# Fitting a minibinder to a helical surface of an Arabidopsis peptidylprolyl isomerase

The helical surface of this Arabidopsis peptidylprolyl isomerase posed a problem of mixed chemistry. Exposed hydrophobic side chains lay among charged ones, and a binder had to cover the former without stripping water from the latter and leaving them unpaired. The starting point was a helical minibinder of 83 residues.

Target sequence: MNNGEKIEAANRKKEEGNLLYKTQKYERAAKKYNKAAECIENGKFEGGDEKQVKALRVSCFLNGAACSLKLKNFLETIVLCSEVLDIEFQNVKALYRRAQSYIEVGDLISAEMDINRALEADPENREVKSLYKAMKLSKAESDRRDAKLYANMFALSKVRTHFP

Starting binder: MDEEKKKRFEELAEILLKNADTITEEEADKVFDQMAEALQDASDEEVDKLGQEFIPRIRNKRLKRMVVRFAVSLLREARRARS

All structures and binding outcomes here were computed, not measured. Each change was made in the binder, and each design was compared with its parent, the best design up to that point.

## 1. K64F, V68A and R79V

The predicted consequence of K64F, V68A and R79V, all in helix 4, was greatly weakened binding. In the parent, K64 lay against target G106 and D107, V68 against target Y102, V105, D107 and Y150, and R79 hydrogen-bonded to target N34. The design could not be placed reliably, and no single change could be blamed.

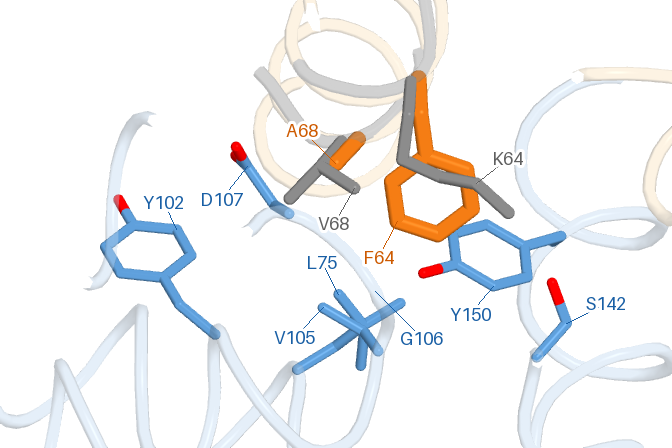
K64F and V68A laid onto the parent's pose, with old side chains gray, new ones orange and target residues, including Y102, V105 and D107, blue. The close-ups each come from a single predicted structure, whose polar contacts are dashed; the discussion ignores those that don't recur across predictions.

## 2. R79Q

The binder with R79Q was expected to bind less avidly than the parent. Glutamine hydrogen-bonded to target E76 instead of N34, and binder R76 lost its contact with target S82. Giving up a positive charge beside an acidic surface may have contributed.

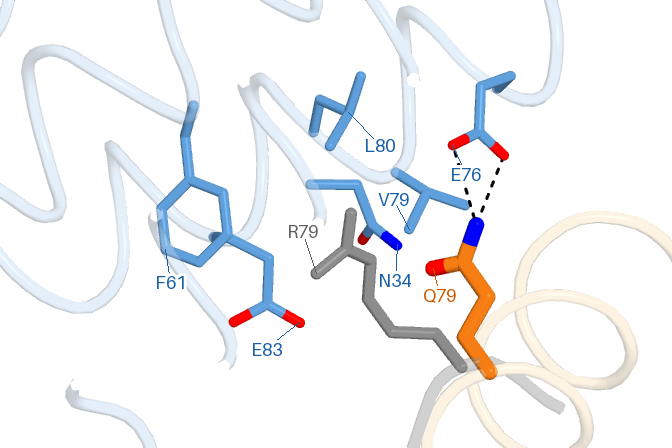
R79Q among target N34, E76 and E83.

## 3. S43T

With S43T in place, the modelled binder appeared to outbind the parent, and it became the new parent. Neither side chain at this loop position touched the target steadily, so direct contacts did not explain the gain.

The pose shifted, however. Binder F9 and M35 left target F154, and binder A36 left target S157, while D48 in binder helix 3 settled against target N73 and L75. Binder D44 also came close to the like-charged target E76.

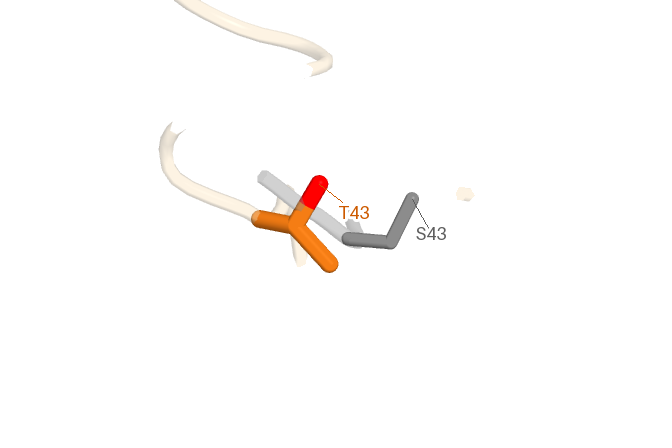
S43T, with the old binder laid onto the new pose and no target residue near enough to draw.

## 4. D48E, V68I and S83A

Honestly, the design with D48E, V68I and S83A looked like an improvement in the prediction, and all three changes were carried forward. Binder D48 had hydrogen-bonded to the backbone of target E76; glutamate, a methylene longer, reached that of F74 and L75 too. In helix 4, residue 68 moved from target Y102 to V105. The binder's terminal A83 stayed against target E41 and added a backbone hydrogen bond to N42. The individual contributions could not be separated.

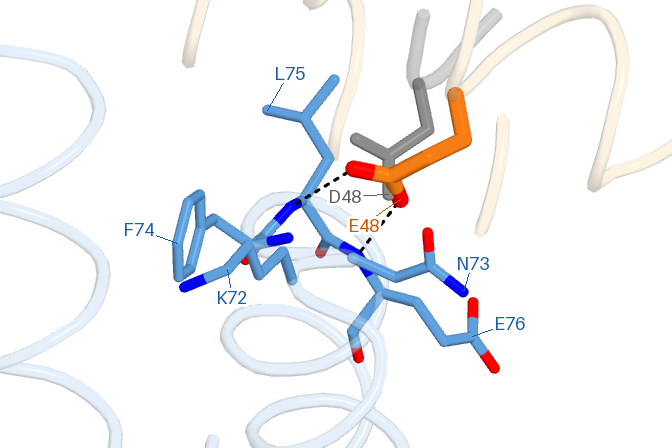
D48E beside target N73, F74, L75 and E76.

## 5. A71S

The computed binding call for A71S was a large loss. This helix 4 alanine had rested on target L75, whereas serine met target M153 in a shifted pose. Binder F9 and M35 returned to target F154, and binder E48 lost target N73 and F74. A hydroxyl probably suited this nonpolar contact poorly.

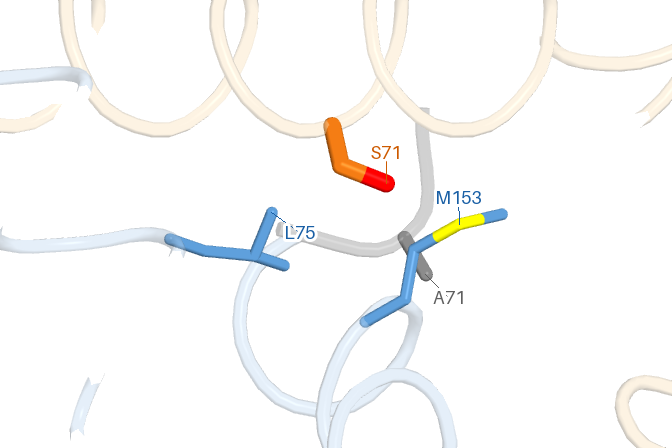
A71S with target L75 and M153, the old binder laid onto the new pose.

## 6. K61R

The predicted outcome of K61R was a large loss of binding. The helix 4 lysine had formed a salt bridge with target D146, but arginine only grazed target I109 and K139 as the binder shifted toward target F154. Positive charge alone was apparently not enough.

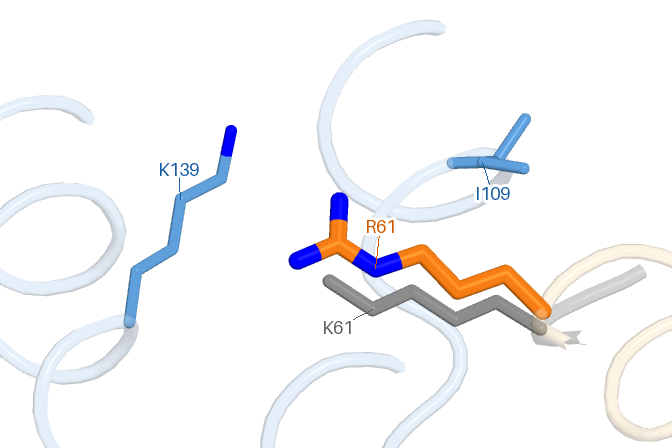
K61R with target I109 and K139, the old binder laid onto the new pose.

## 7. K61M

K61M sharply weakened predicted binding. Methionine resembles lysine's aliphatic stem but carries no charge to pair with target D146, and it merely brushed target G106 in a shifted pose. Together with the arginine result, this suggested that both the charge and the shape of lysine mattered.

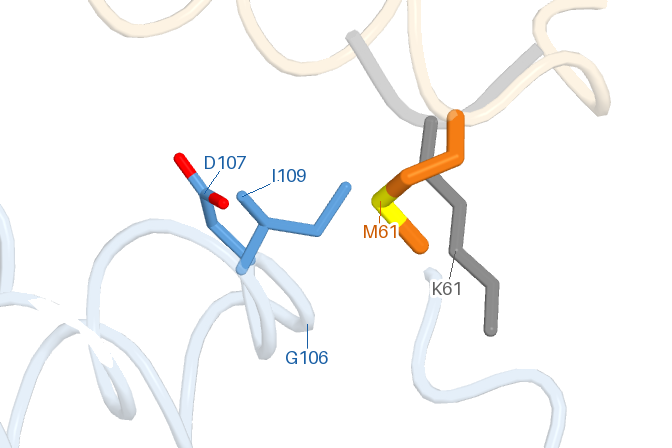
K61M with target G106, D107 and I109, the old binder laid onto the new pose.

## 8. I55K, I68V and A71I

The binder with I55K, I68V and A71I was expected to bind far less avidly than the parent. The pose moved, taking residue 55 in helix 3 from target L75 to D143, D146, A147 and Y150. Binder V68 and I71 found additional partners, including target L149, but binder E48 lost target N73 and F74. The new packing apparently did not compensate.

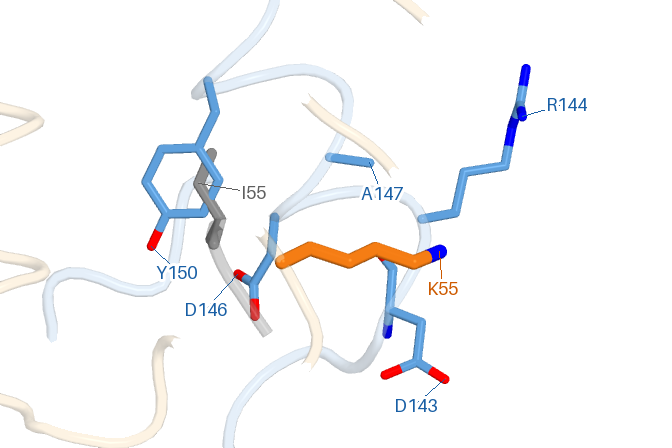
I55K with target D143, D146 and Y150, the old binder laid onto the new pose.

## 9. V47L, E48D and R65W

With V47L, E48D and R65W in place, the modelled binder fell far short of the parent. Residue 47 in helix 3 lost its glancing contact with target L75, and the shorter D48 kept its backbone hydrogen bonding only at target E76. In helix 4, tryptophan gave up the arginine's salt bridge to target D107. Either polar loss could have mattered.

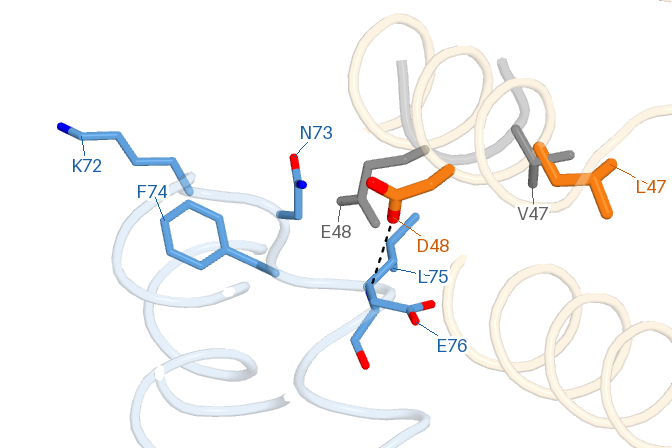
E48D and V47L beside target N73, F74, L75 and E76.

## 10. L75R

The L75R design looked like a long step backward in the prediction. The binder's helix 4 leucine had nestled against the target's own L75 and V79. Arginine still touched them and reached target L156, but the pose shifted and binder E48 lost target N73 and F74. A charged group probably fitted this greasy patch badly.

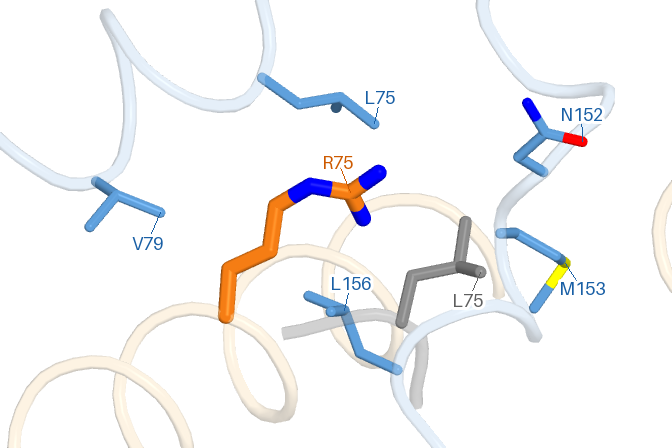
Binder L75R with target L75, V79 and L156, the old binder laid onto the new pose.

## 11. V72Y

For V72Y, the computed binding call was a heavy loss. The helix 4 valine had fitted against target I78 and V79, and with tyrosine no reliable arrangement emerged. The ring was plausibly too large for the space between the helices.

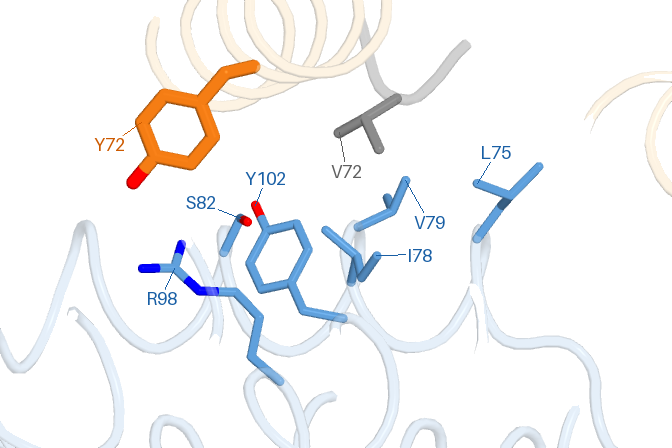
V72Y laid onto the parent's pose, near target I78, V79 and Y102.

## 12. I55L

The modelled outcome of I55L was a large loss of binding. Leucine met target V105 instead of L75, and binder A71 also lost target L75. Since the two side chains are isomers, the position of the branch seemed to matter beyond hydrophobicity alone.

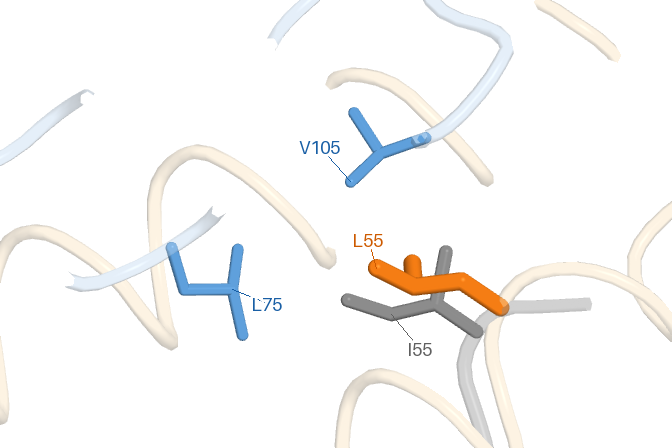
I55L with target L75 and V105.

## 13. E48I, R65H and R76D

The predicted consequence of E48I, R65H and R76D was much weaker binding. Isoleucine's side chain could not hydrogen-bond to the target backbone, and histidine reduced the salt bridge with target D107 to a hydrogen bond. In helix 4, R76 had paired with target E83 and D86, whereas aspartate put a like charge beside E83. Any of these could have been costly.

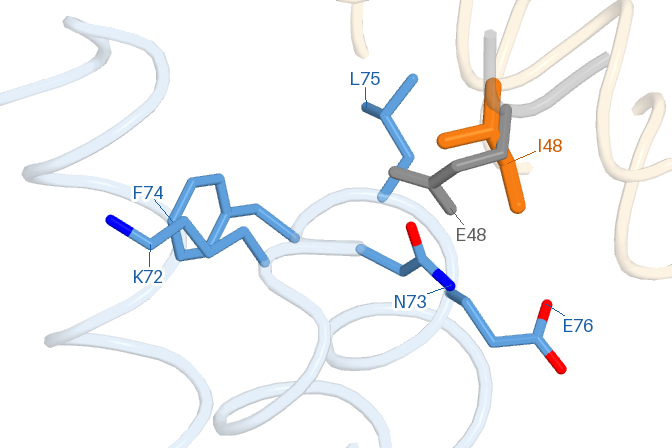
E48I beside target N73, F74, L75 and E76.

## 14. R76E

The binder with R76E was expected to bind much less avidly than the parent. It had no dependable pose. This isolated charge reversal removed the arginine that had paired with target E83 and D86 and lain across V79 and S82, probably replacing attraction with repulsion.

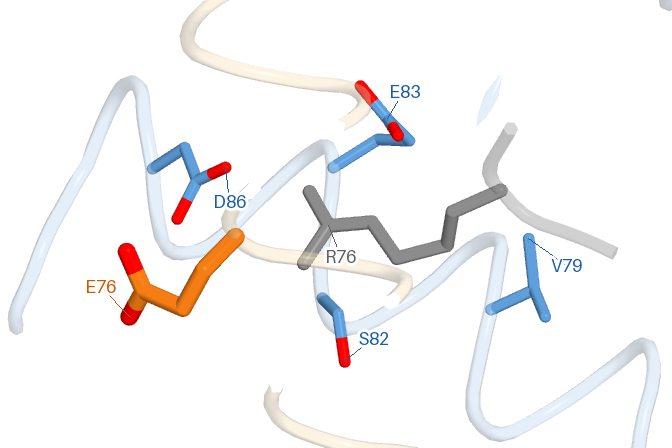
R76E laid onto the parent's pose, facing target V79, S82, E83 and D86.

## 15. R76N

With R76N in place, the binder was predicted to underperform the parent badly. Again it could not be placed with confidence. Asparagine is neutral, so repulsion was unlikely to be the whole story: losing arginine's charge and reach toward target E83 and D86 seemed sufficient.

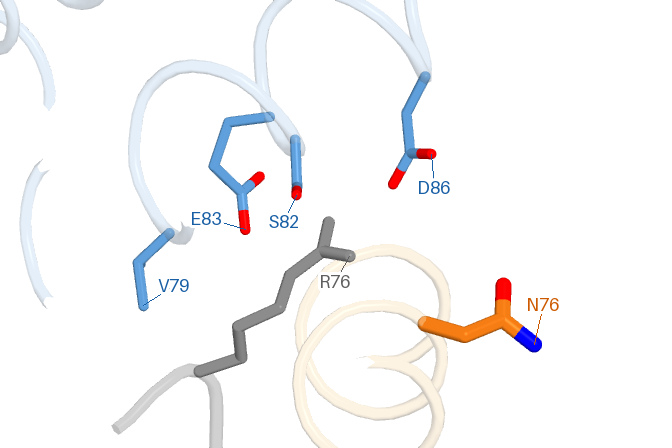
R76N laid onto the parent's pose, facing target V79, S82, E83 and D86.

## 16. I55A, K64G and R79W

Frankly, the design with I55A, K64G and R79W looked like a major setback in the model. In a shifted pose, residue 55 left target L75 and residue 64 left target G106. Tryptophan spread over a patch including target F61, V79 and L80, but forfeited the arginine's hydrogen bond to target N34 and salt bridge to E76. The loss could not be assigned to one change.

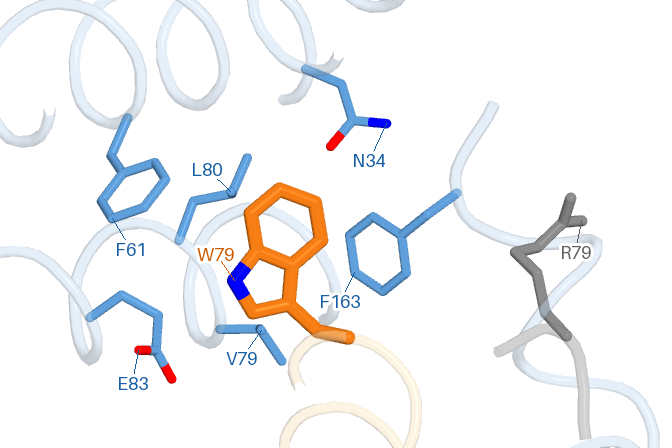
R79W with target N34, F61, V79 and L80, the old binder laid onto the new pose.

## 17. Q52M

The computed binding call for Q52M was a large loss. This helix 3 glutamine had hydrogen-bonded to the backbone of target K72. Methionine lay against target A151 instead, the pose moved, and binder A71 left target L75. The amide may have helped hold the helix in register.

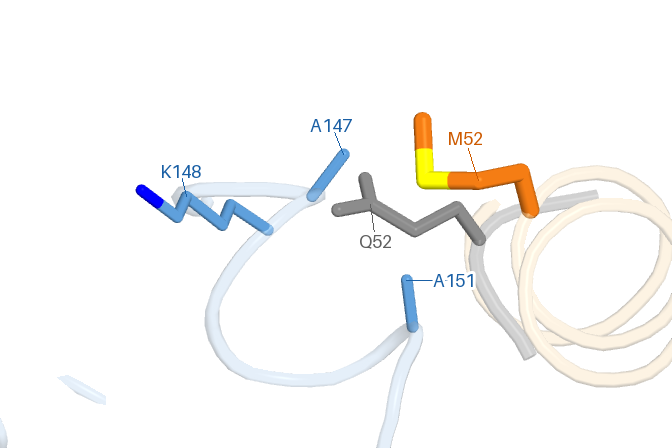
Q52M with target A147, K148 and A151, the old binder laid onto the new pose.

## 18. L75Q

The predicted outcome of L75Q was a large loss of binding. Glutamine kept target V79 and hydrogen-bonded to target E76, but lost target L75 as the pose shifted. As with arginine, a polar group seemed a poor substitute for leucine here.

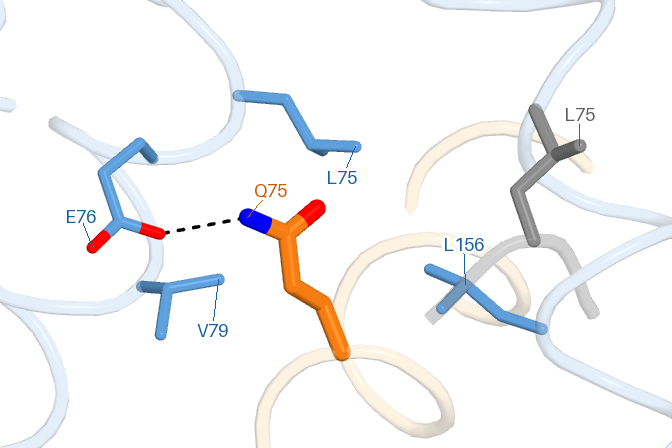
Binder L75Q with target L75, E76 and V79, the old binder laid onto the new pose.

## What the predictions favored

The best was design 4, which carried S43T, D48E, V68I and S83A. It had a confidently modelled interface and was predicted to bind far better than the starting binder.

Final binder: MDEEKKKRFEELAEILLKNADTITEEEADKVFDQMAEALQDATDEEVEKLGQEFIPRIRNKRLKRMVIRFAVSLLREARRARA

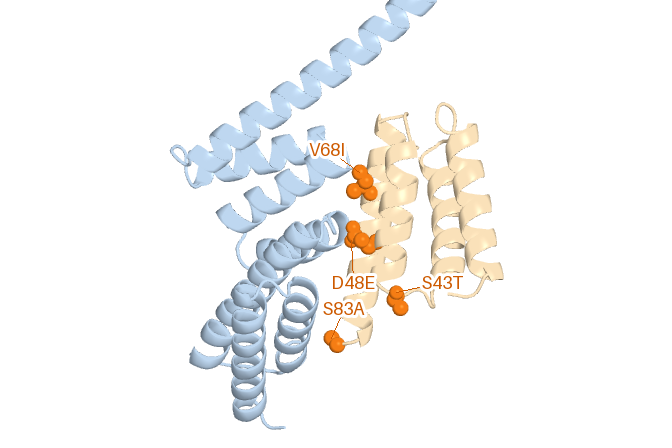
The final complex, with the target pale blue, the binder pale orange and side chains that differ from the start as orange spheres.

The predictions favored an aliphatic core, with binder I55, A71, V72 and L75 covering target L75, I78 and V79, and binder I68 on target V105. Around it they favored basic side chains facing the target's acids, most clearly binder R76 with target E83 and D86, and binder K61 with target D146. Binder R65 and R79 paired with target D107 and E76 respectively, although R65 was never changed alone.

In binder helix 3, the preference was for long polar side chains, E48 and Q52, that could hydrogen-bond to the target backbone from K72 to E76. Threonine was favored at binder position 43, for reasons the contacts left unclear.

The models argued against polar groups at binder positions 71 and 75, a bulky ring at 72, an acid or a short amide at 76, and methionine at 52 or 61. Even the conservative K61R and I55L were disfavored, and every design that slid back toward target F154 was predicted to bind far worse than its parent.